Mutating an antibody Fv against an ArsR family regulator

The target was an ArsR family transcriptional regulator from Bacillota, possibly a single domain of the full protein. Its sequence was: MKDKYEVNAKIFKALSDQNRLKIIHILSDGERCACELLNYFNFTQPTLSHHMKVLIDCELVTSRKEGTWNHYSLVEENAKELVDFLNEIIYPERE

The binder was an antibody Fv, made of heavy (VH) and light (VL) variable domains, and it began as: VH: QVQLVQSGAEVKKPGSSVKVSCKASGGNFLSSEIHWVRQAPGQGLEWIGRIMNKSLKTNYNQKFKGRATITADKSTSTAYMELSSLRSEDTAVYYCARSDLSSSPMLEYWGQGTLVTVSS VL: QIQLTQSPSSLSASVGDRVTITCSASSSVNRMYWYQQKPGKAPKAWIYYTNKLESGVPSRFSGSGSGTDYTLTISSLQPEDFATYYCQQAFSLPWTFGGGTKVEIK

Modelled complex:
């Protein structure tokens, strides 16, 4: 069983970048191909691939390959767990 | 301010083709997508496809794949939609619409529409 | 592809009435987008991200929902709200629109 602070700290480190935050926001609306994501940024495909690798390594994003393009999706369950964790530590239950 | 200006109305015979232009001004064309949506008389909105202006990659509604061709010219900030093998049921107003550099896929800007009438 | 079913297809209501339009998706989407269209005019972006009003949209409009079920509500219908409203999903390709809801003022 992984420590919830260790797991979430890695996710927060992955999100400590304005481009990766924007990527998560775009993916919250559905699956997007790399070609589509590039329209939202001034950087190139290698830079996008780096950002996506960081988000995939912390299991916030998953990918599938279709032809020559990767397609990326938010891992909804893990995104929800992150939000729940943050809410829990900021607004602990009082008993 | 972003504007989309489309080419004028067209009357076509069945079996022919039509090419509608959509000239964009304002904003950053390369950081945007142009979508094509049609509306037959008295009917709802139907998505035809899109072009991503930076990569020029397109996606089509399967209903129109093989007949619709969407292109863009980066130097003139103009997108085009060509529909071939026209039929009477292709009579519609054809809109171009644009989503800009934002985190939302919302179609914020719409052209005025181009009426294409297909009659025998 | 994801089908969007709007209800009702048309309605007639009085000035001041509360109007609710529903949009049901054939599979789960994360957000819904709404457009207003008046006769002879292009659609206008109206509500994005389910519940956020586009600039210039009156505060009597609101959006809500999640998963497969979404609504557009007009809290106090005004004469200028006569239009057809379309929902739209951008979750997966092809992008699809609902069939529209025509709002008529009595």
């Amino acid at each position: 069983m992984k420590d919830k602070y260790e797991v979430n700290a890695k996710i927060f480190k992955a999100l400590s970048d304005q481009n990766r935050l924007k990527i998560i926001h775009i993916l919250s609306d559905g699956e997007r191909c790399a070609c589509e994501l590039l329209n939202y940024f001034n950087f190139t495909q290698p830079t996008l691939s780096h950002h996506m690798k960081v988000l995939i390594d912390c299991e916030l994003v998953t990918s599938r390959k279709e032809g020559t393009w990767n397609h990326y999706s938010l891992v909804e369950e893990n995104a929800k767990e992150l939000v729940d964790f943050l809410n829990e530590i900021i607004y602990p239950e009082r008993e | 301010q972003v504007q989309l200006v489309q080419s004028g109305a067209e009357v076509k015979k069945p079996g022919s083709s039509v090419k509608v232009s959509c000239k964009a001004s304002g904003g950053n064309f390369l950081s945007s997508e142009i979508h094509w949506v049609r509306q037959a008389p008295g009917q709802g909105l139907e998505w035809i496809g899109r072009i991503m202006n930076k990569s020029l990659k397109t996606n089509y509604n399967q209903k129109f794949k093989g007949r619709a061709t969407i292109t863009a010219d980066k130097s003139t900030s103009t997108a085009y939609m060509e529909l071939s093998s026209l039929r009477s049921e292709d009579t519609a107003v054809y809109y171009c619409a644009r989503s800009d550099l934002s985190s939302s896929p919302m179609l914020e800007y719409w052209g005025q529409g181009t009426l294409v009438t297909v009659s025998s | 592809q994801i089908q969007l079913t709007q209800s009702p297809s048309s309605l007639s209501a009085s000035v001041g009435d509360r109007v609710t339009i529903t949009c049901s998706a054939s599979s789960s989407v994360n957000r819904m987008y709404w457009y207003q269209q008046k006769p002879g005019k292009a659609p206008k972006a109206w509500i994005y991200y389910t519940n956020k009003l586009e600039s210039g949209v009156p505060s009597r409009f609101s959006g809500s929902g999640s998963g497969t079920d979404y609504t557009l509500t007009i809290s106090s219908l005004q004469p200028e709200d006569f239009a057809t409203y379309y929902c739209q999903q951008a979750f997966s390709l092809p992008w699809t629109f609902g069939g529209g809801t025509k709002v008529e003022i009595k």

The site ran mainly from His25 to Asn42 of the target, across two helical stretches and their adjoining loops, and also took in Trp69 and Glu76. It offered acidic side chains such as Asp29 and Glu36 alongside polar and aromatic ones such as Asn39 and Tyr40.

All structures and outcomes here were computed predictions, and none was measured experimentally. A script made each candidate by mutating the current lead, meaning the best design up to that point. Binder residues are marked VH or VL, and unmarked residues belong to the target. Numbering is sequential along each chain and follows no antibody scheme.

The first candidate had phenylalanine in place of VH Ser103, a residue of the third heavy-chain binding loop (CDR-H3) that only grazed His25. It scored below the starting design, which remained the current lead. No reliable bound arrangement emerged, so crowding by the large ring was only a possible explanation.

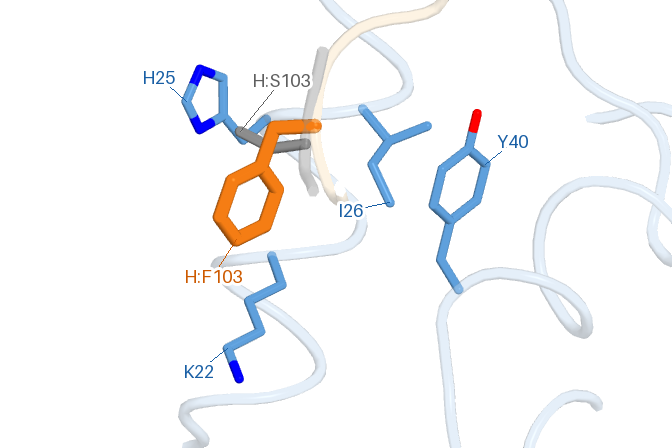
Phenylalanine (orange) in place of VH Ser103 (gray), with target Lys22, His25, Ile26 and Tyr40 (blue). Each close-up shows one of several predicted models, with close polar atoms joined by dashes; the text goes by what most predictions agree on, which may be fewer bonds.

The second combined glutamine in place of VH Ser103 with serine in place of VL Asn30. The asparagine had rested against Ser28 and hydrogen-bonded to its backbone and to Glu76. The predicted effect was negative, and the placement was uncertain. Serine may have been too short to bridge both partners, although either mutation could have been responsible.

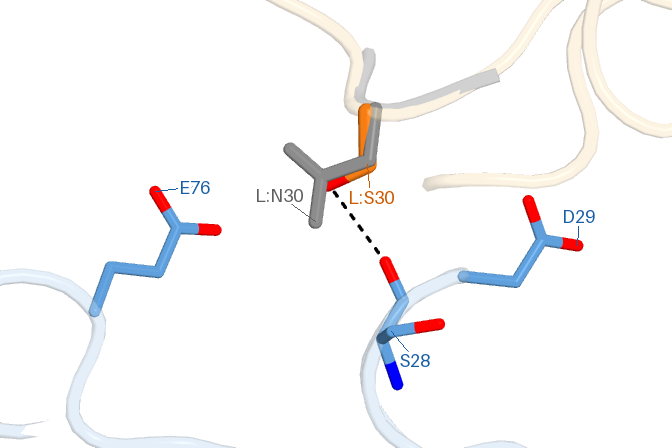
Serine in place of VL Asn30, with target Ser28, Asp29 and Glu76.

Next came glutamine in place of VH Arg50 and glycine in place of VH Met52. In CDR-H2, the arginine had formed a salt bridge with Glu36, while the methionine lay against Cys35 and Glu36. This candidate was a poorer predicted binder, with no dependable pose. Losing a complementary charge and a nonpolar surface plausibly hurt, but the two costs could not be separated.

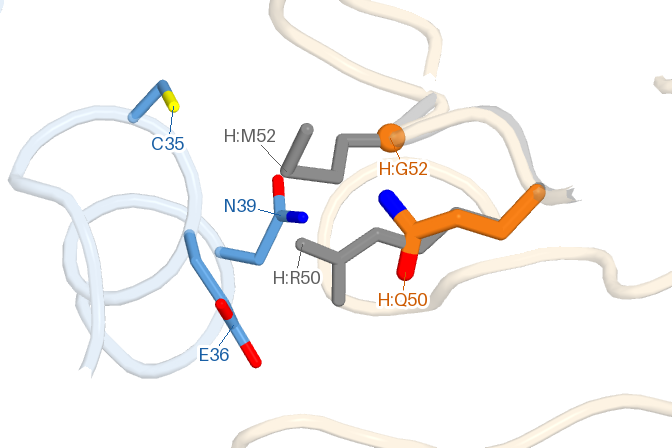
Glutamine in place of VH Arg50 and glycine in place of VH Met52, overlaid on the earlier pose with target Cys35, Glu36 and Asn39.

The fourth candidate put tryptophan in place of VL Tyr33, which had leaned on Asp29 and hydrogen-bonded to it. The mutation was computed to be unfavorable, and its contacts were unresolved. Tryptophan is bulkier and lacks the hydroxyl, so it probably could not reproduce that bond's geometry.

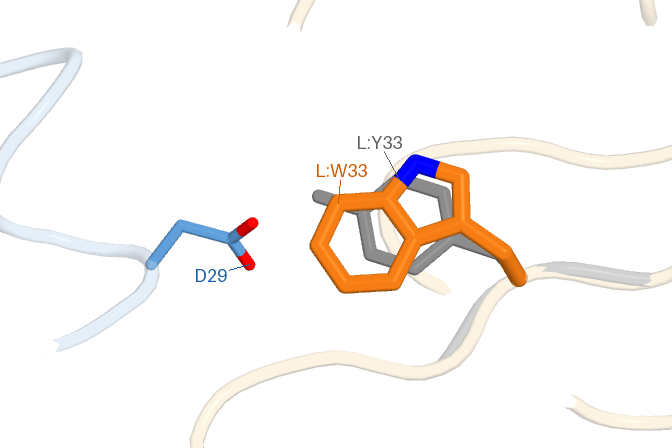
Tryptophan in place of VL Tyr33, overlaid on the earlier pose with target Asp29.

Also in CDR-L1, asparagine was tried in place of VL Arg31, a hydrogen-bond partner of Ser28. The candidate scored below the current lead and could not be placed with confidence. A short, neutral side chain may have lacked the reach or charge suited to this acidic neighborhood.

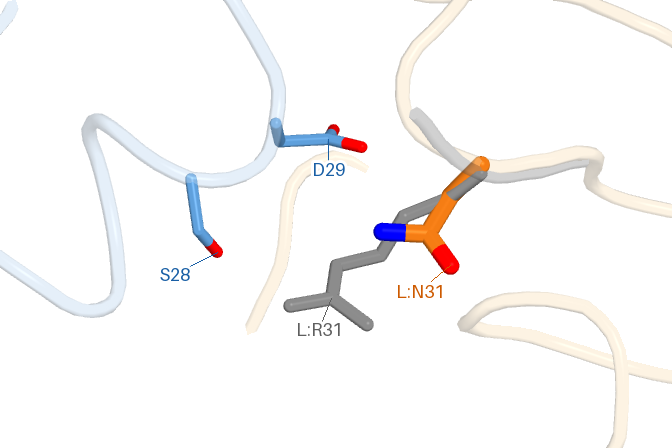
Asparagine in place of VL Arg31, overlaid on the earlier pose with target Ser28 and Asp29.

The sixth candidate changed the same partner of Ser28, with tyrosine in place of VL Arg31. Its predicted effect was negative, again without a trustworthy pose. Since neither a small nor a large neutral residue could stand in, the positive charge may have mattered.

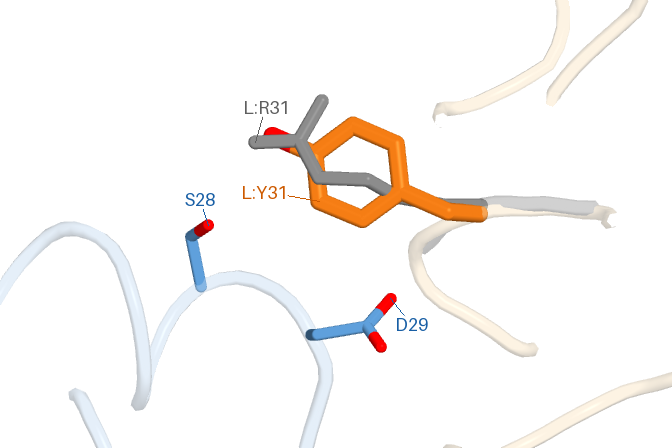
Tyrosine in place of VL Arg31, overlaid on the earlier pose with target Ser28 and Asp29.

The seventh carried phenylalanine in place of VH Ser31, which had brushed Asn39, and isoleucine in place of VH Met52, the neighbor of Cys35 and Glu36. It was a poorer predicted binder. The complex was too uncertain to show whether the added ring, the branched isoleucine or both were at fault.

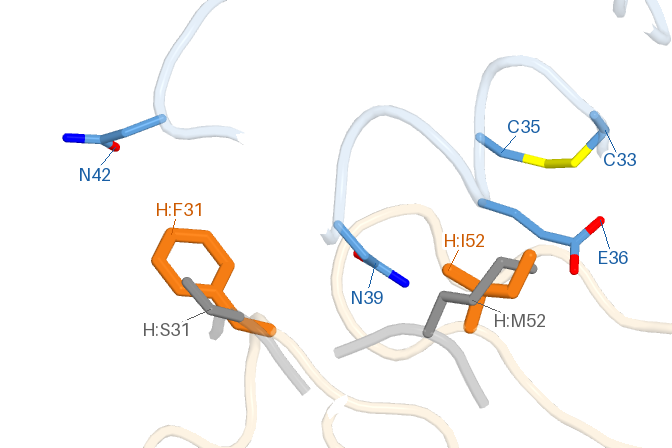
Phenylalanine in place of VH Ser31 and isoleucine in place of VH Met52, with target Cys35, Glu36 and Asn39.

Tyrosine then went in place of VH Lys54, which had donated a hydrogen bond to the backbone of Phe41. This was computed to be unfavorable, and no clear binding mode appeared. A flexible lysine can bring its amine up to a backbone carbonyl, an approach that a rigid ring may have been unable to copy.

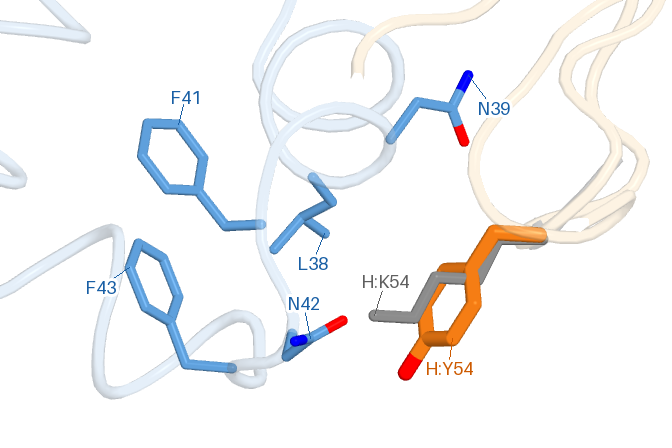
Tyrosine in place of VH Lys54, overlaid on the earlier pose with target Asn39, Phe41 and Asn42.

The ninth candidate had arginine in place of VL Tyr49, a CDR-L2 residue that had lain against His25 and hydrogen-bonded to it. It scored above the starting design and became the current lead. Arginine kept a hydrogen bond to His25 and added a salt bridge with Asp29, the likely source of the gain. Elsewhere, the backbone of VL Phe91 gained a hydrogen bond to Arg32, and VH Glu33 no longer sat close to the like-charged Glu36. VH Met52 lost its contact with Cys35, and VL Arg31 its bond to Ser28.

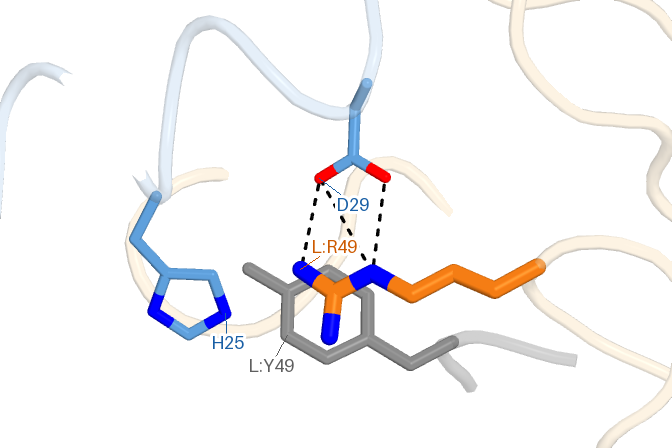
Arginine in place of VL Tyr49, with target His25 and Asp29.

On that background came tyrosine in place of VL Arg31, now only skimming Ser28 and Asp29, and tyrosine in place of VL Leu93, which had no consistent target contact. The candidate scored far below the current lead and had no credible pose. That fitted the earlier cost of replacing VL Arg31, though the second mutation may have contributed.

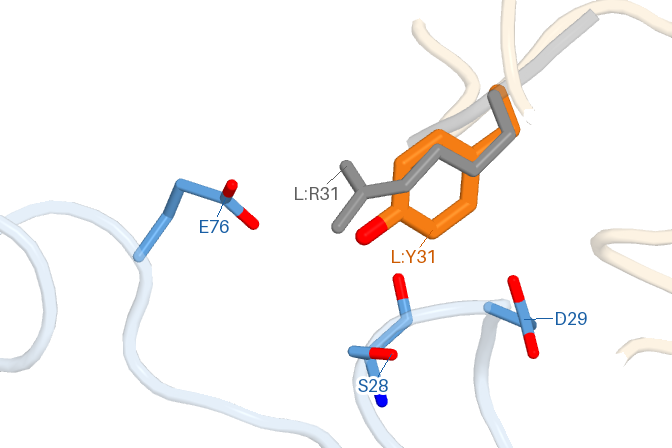
Tyrosine in place of VL Arg31, overlaid on the earlier pose with target Ser28, Asp29 and Glu76.

The eleventh candidate had leucine in place of VH Met52, which by then rested on Asn39, and isoleucine in place of VH Ser99, which made no lasting contact. It was a far better predicted binder, and both mutations passed into the current lead. The leucine fitted against Cys35, Glu36 and Asn39, while the isoleucine just reached Tyr40. New hydrogen bonds joined the VH Ser32 backbone to Asn39 and VH Glu33 to Tyr40, although that glutamate was again near Glu36. Leucine may have matched the helix surface more closely, and isoleucine may have steadied CDR-H3, but neither was tested alone.

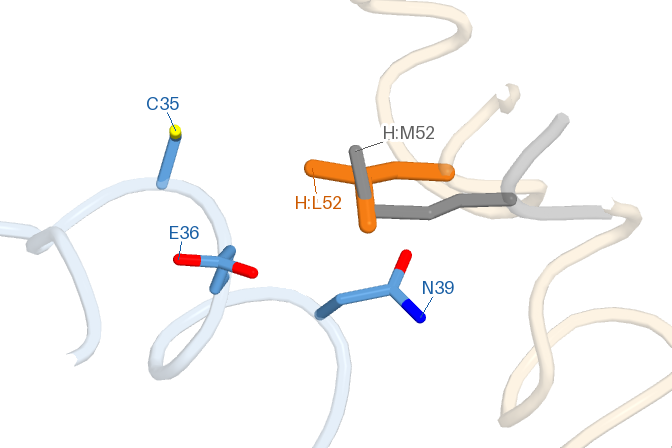
Leucine in place of VH Met52, with target Cys35, Glu36 and Asn39.

Valine was next put in place of VH Lys54, which now lay along Asn39 and hydrogen-bonded to the backbones of Asn39 and Phe41. The predicted effect was strongly negative, leaving the pose undetermined. Like the earlier tyrosine, valine lacks a long, amine-tipped chain, which suggested that those backbone bonds mattered.

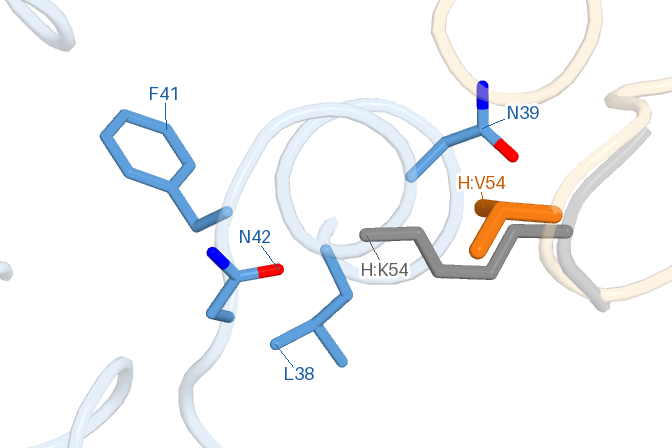
Valine in place of VH Lys54, overlaid on the earlier pose with target Leu38, Asn39, Phe41 and Asn42.

The thirteenth candidate had valine in place of VH Ile99, which had only light contact with Tyr40. It scored about level with the current lead, and isoleucine was retained. The valine's backbone hydrogen-bonded to Tyr40, while VH Leu101 lost contact with Ile26. These branched side chains differ by a single carbon and apparently served equally well.

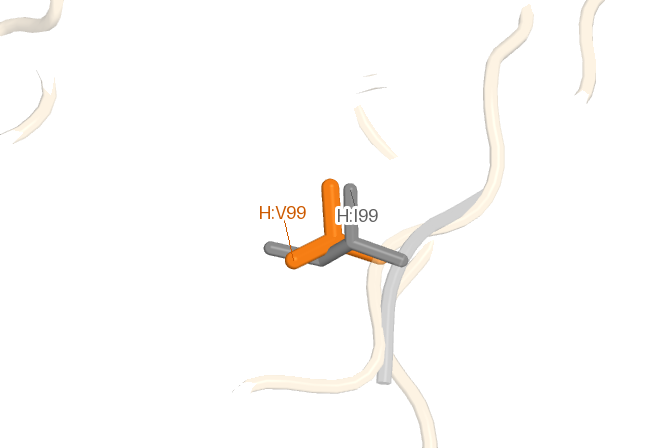
Valine in place of VH Ile99, with no target residue near enough to be drawn.

The fourteenth paired threonine in place of VH Asn53 with leucine in place of VH Asp100. The old residues had made glancing contacts with Asn39 and Tyr40, respectively. The pair was computed to be highly unfavorable. Both new residues stayed just as marginal, but VH Leu52 came away from Asn39, VH Lys54 lost its bond to the Asn39 backbone, and VH Leu101 left Arg32. One or both original residues may have held the loops in shape for their neighbors.

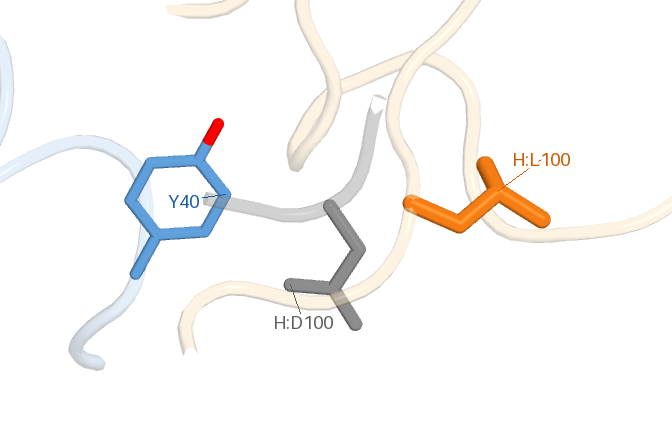
Leucine in place of VH Asp100, with target Tyr40.

A single mutation followed, isoleucine in place of VH Asn53, at the fringe of Asn39. This candidate was a much poorer predicted binder. Isoleucine made the same faint contact, yet VH Lys54 again lost its bond to the Asn39 backbone, and VH Leu101 lost both its Arg32 contact and its backbone bond to Tyr40. This strengthened the inference that the asparagine supported the loop's conformation.

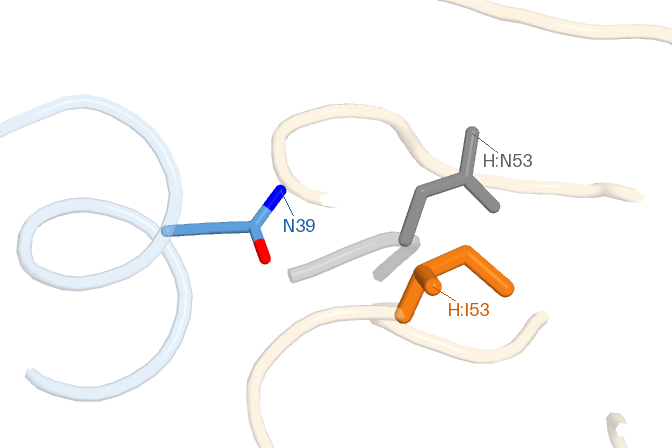
Isoleucine in place of VH Asn53, with target Asn39.

The sixteenth candidate had leucine in place of VL Ala90, a CDR-L3 residue whose backbone hydrogen-bonded to Arg32. It scored below the current lead. That bond survived, VH Lys54 gained one to Asn42, and VL Arg31 formed a salt bridge with Glu76. However, VH Lys54 lost its bond to the Asn39 backbone, VH Leu101 parted from Arg32, and VH Ser102 from Tyr40. The extra bulk may have shifted the heavy-chain loops at a cost the new bonds did not repay.

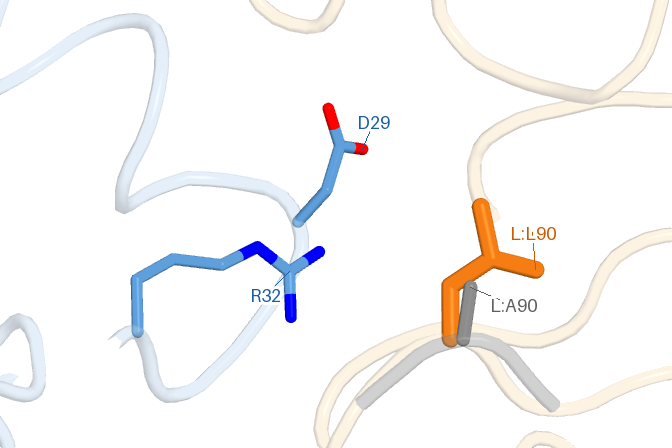
Leucine in place of VL Ala90, with target Asp29 and Arg32.

Asparagine in place of VL Arg31 was then tried on this newer background, where the arginine only brushed Ser28 and Asp29. The predicted effect was strongly negative, and no reliable pose was found. Such slight contacts did not explain the loss, though longer-range attraction to Asp29 and Glu76 might have.

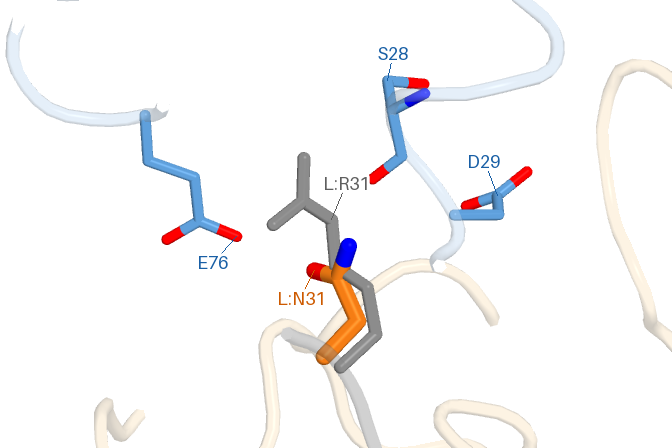
Asparagine in place of VL Arg31, with target Ser28, Asp29 and Glu76.

The best design overall was the eleventh candidate, with arginine in place of VL Tyr49, leucine in place of VH Met52 and isoleucine in place of VH Ser99. It was a far better predicted binder than the start, and its interface was modelled with moderate confidence. Its sequence was: VH: QVQLVQSGAEVKKPGSSVKVSCKASGGNFLSSEIHWVRQAPGQGLEWIGRILNKSLKTNYNQKFKGRATITADKSTSTAYMELSSLRSEDTAVYYCARIDLSSSPMLEYWGQGTLVTVSS VL: QIQLTQSPSSLSASVGDRVTITCSASSSVNRMYWYQQKPGKAPKAWIYRTNKLESGVPSRFSGSGSGTDYTLTISSLQPEDFATYYCQQAFSLPWTFGGGTKVEIK

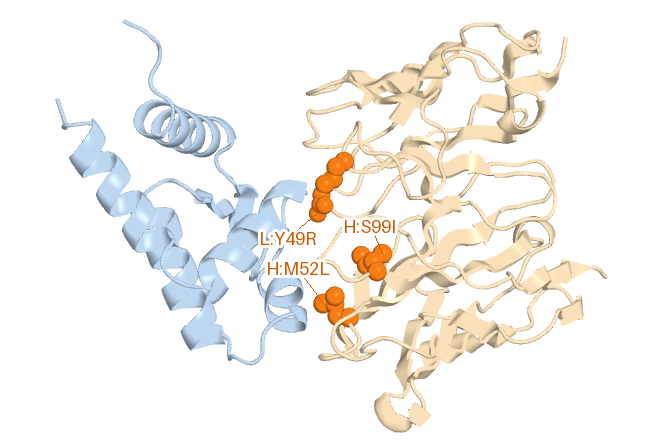
The whole final complex, with the target pale blue, the binder pale orange and the mutated side chains as orange spheres.

Taken together, the predictions favored positive charges and hydrogen-bond donors facing the target's acidic residues: VL Arg49 and VL Tyr33 at Asp29, VH Arg50 at Glu36, and VL Asn30 at Glu76. They also favored a long, flexible donor, VH Lys54, at the backbones of Asn39 and Phe41. Close packing came from VH Leu52 on the helix bearing Cys35, VH Lys57 at Cys35 and Trp69, and VH Leu101 and VH Ser102 around Ile26 and Tyr40. Leucine at VH position 52 was favored in combination with isoleucine or valine at VH position 99.

The predictions disfavored neutral replacements for VL Arg31 or VH Lys54, and the bulkier residues tried at VH Ser103, VL Tyr33 and VL Ala90. They also favored keeping VH Asn53, which, like VL Arg31, hardly touched the target in the best design and yet was costly to replace.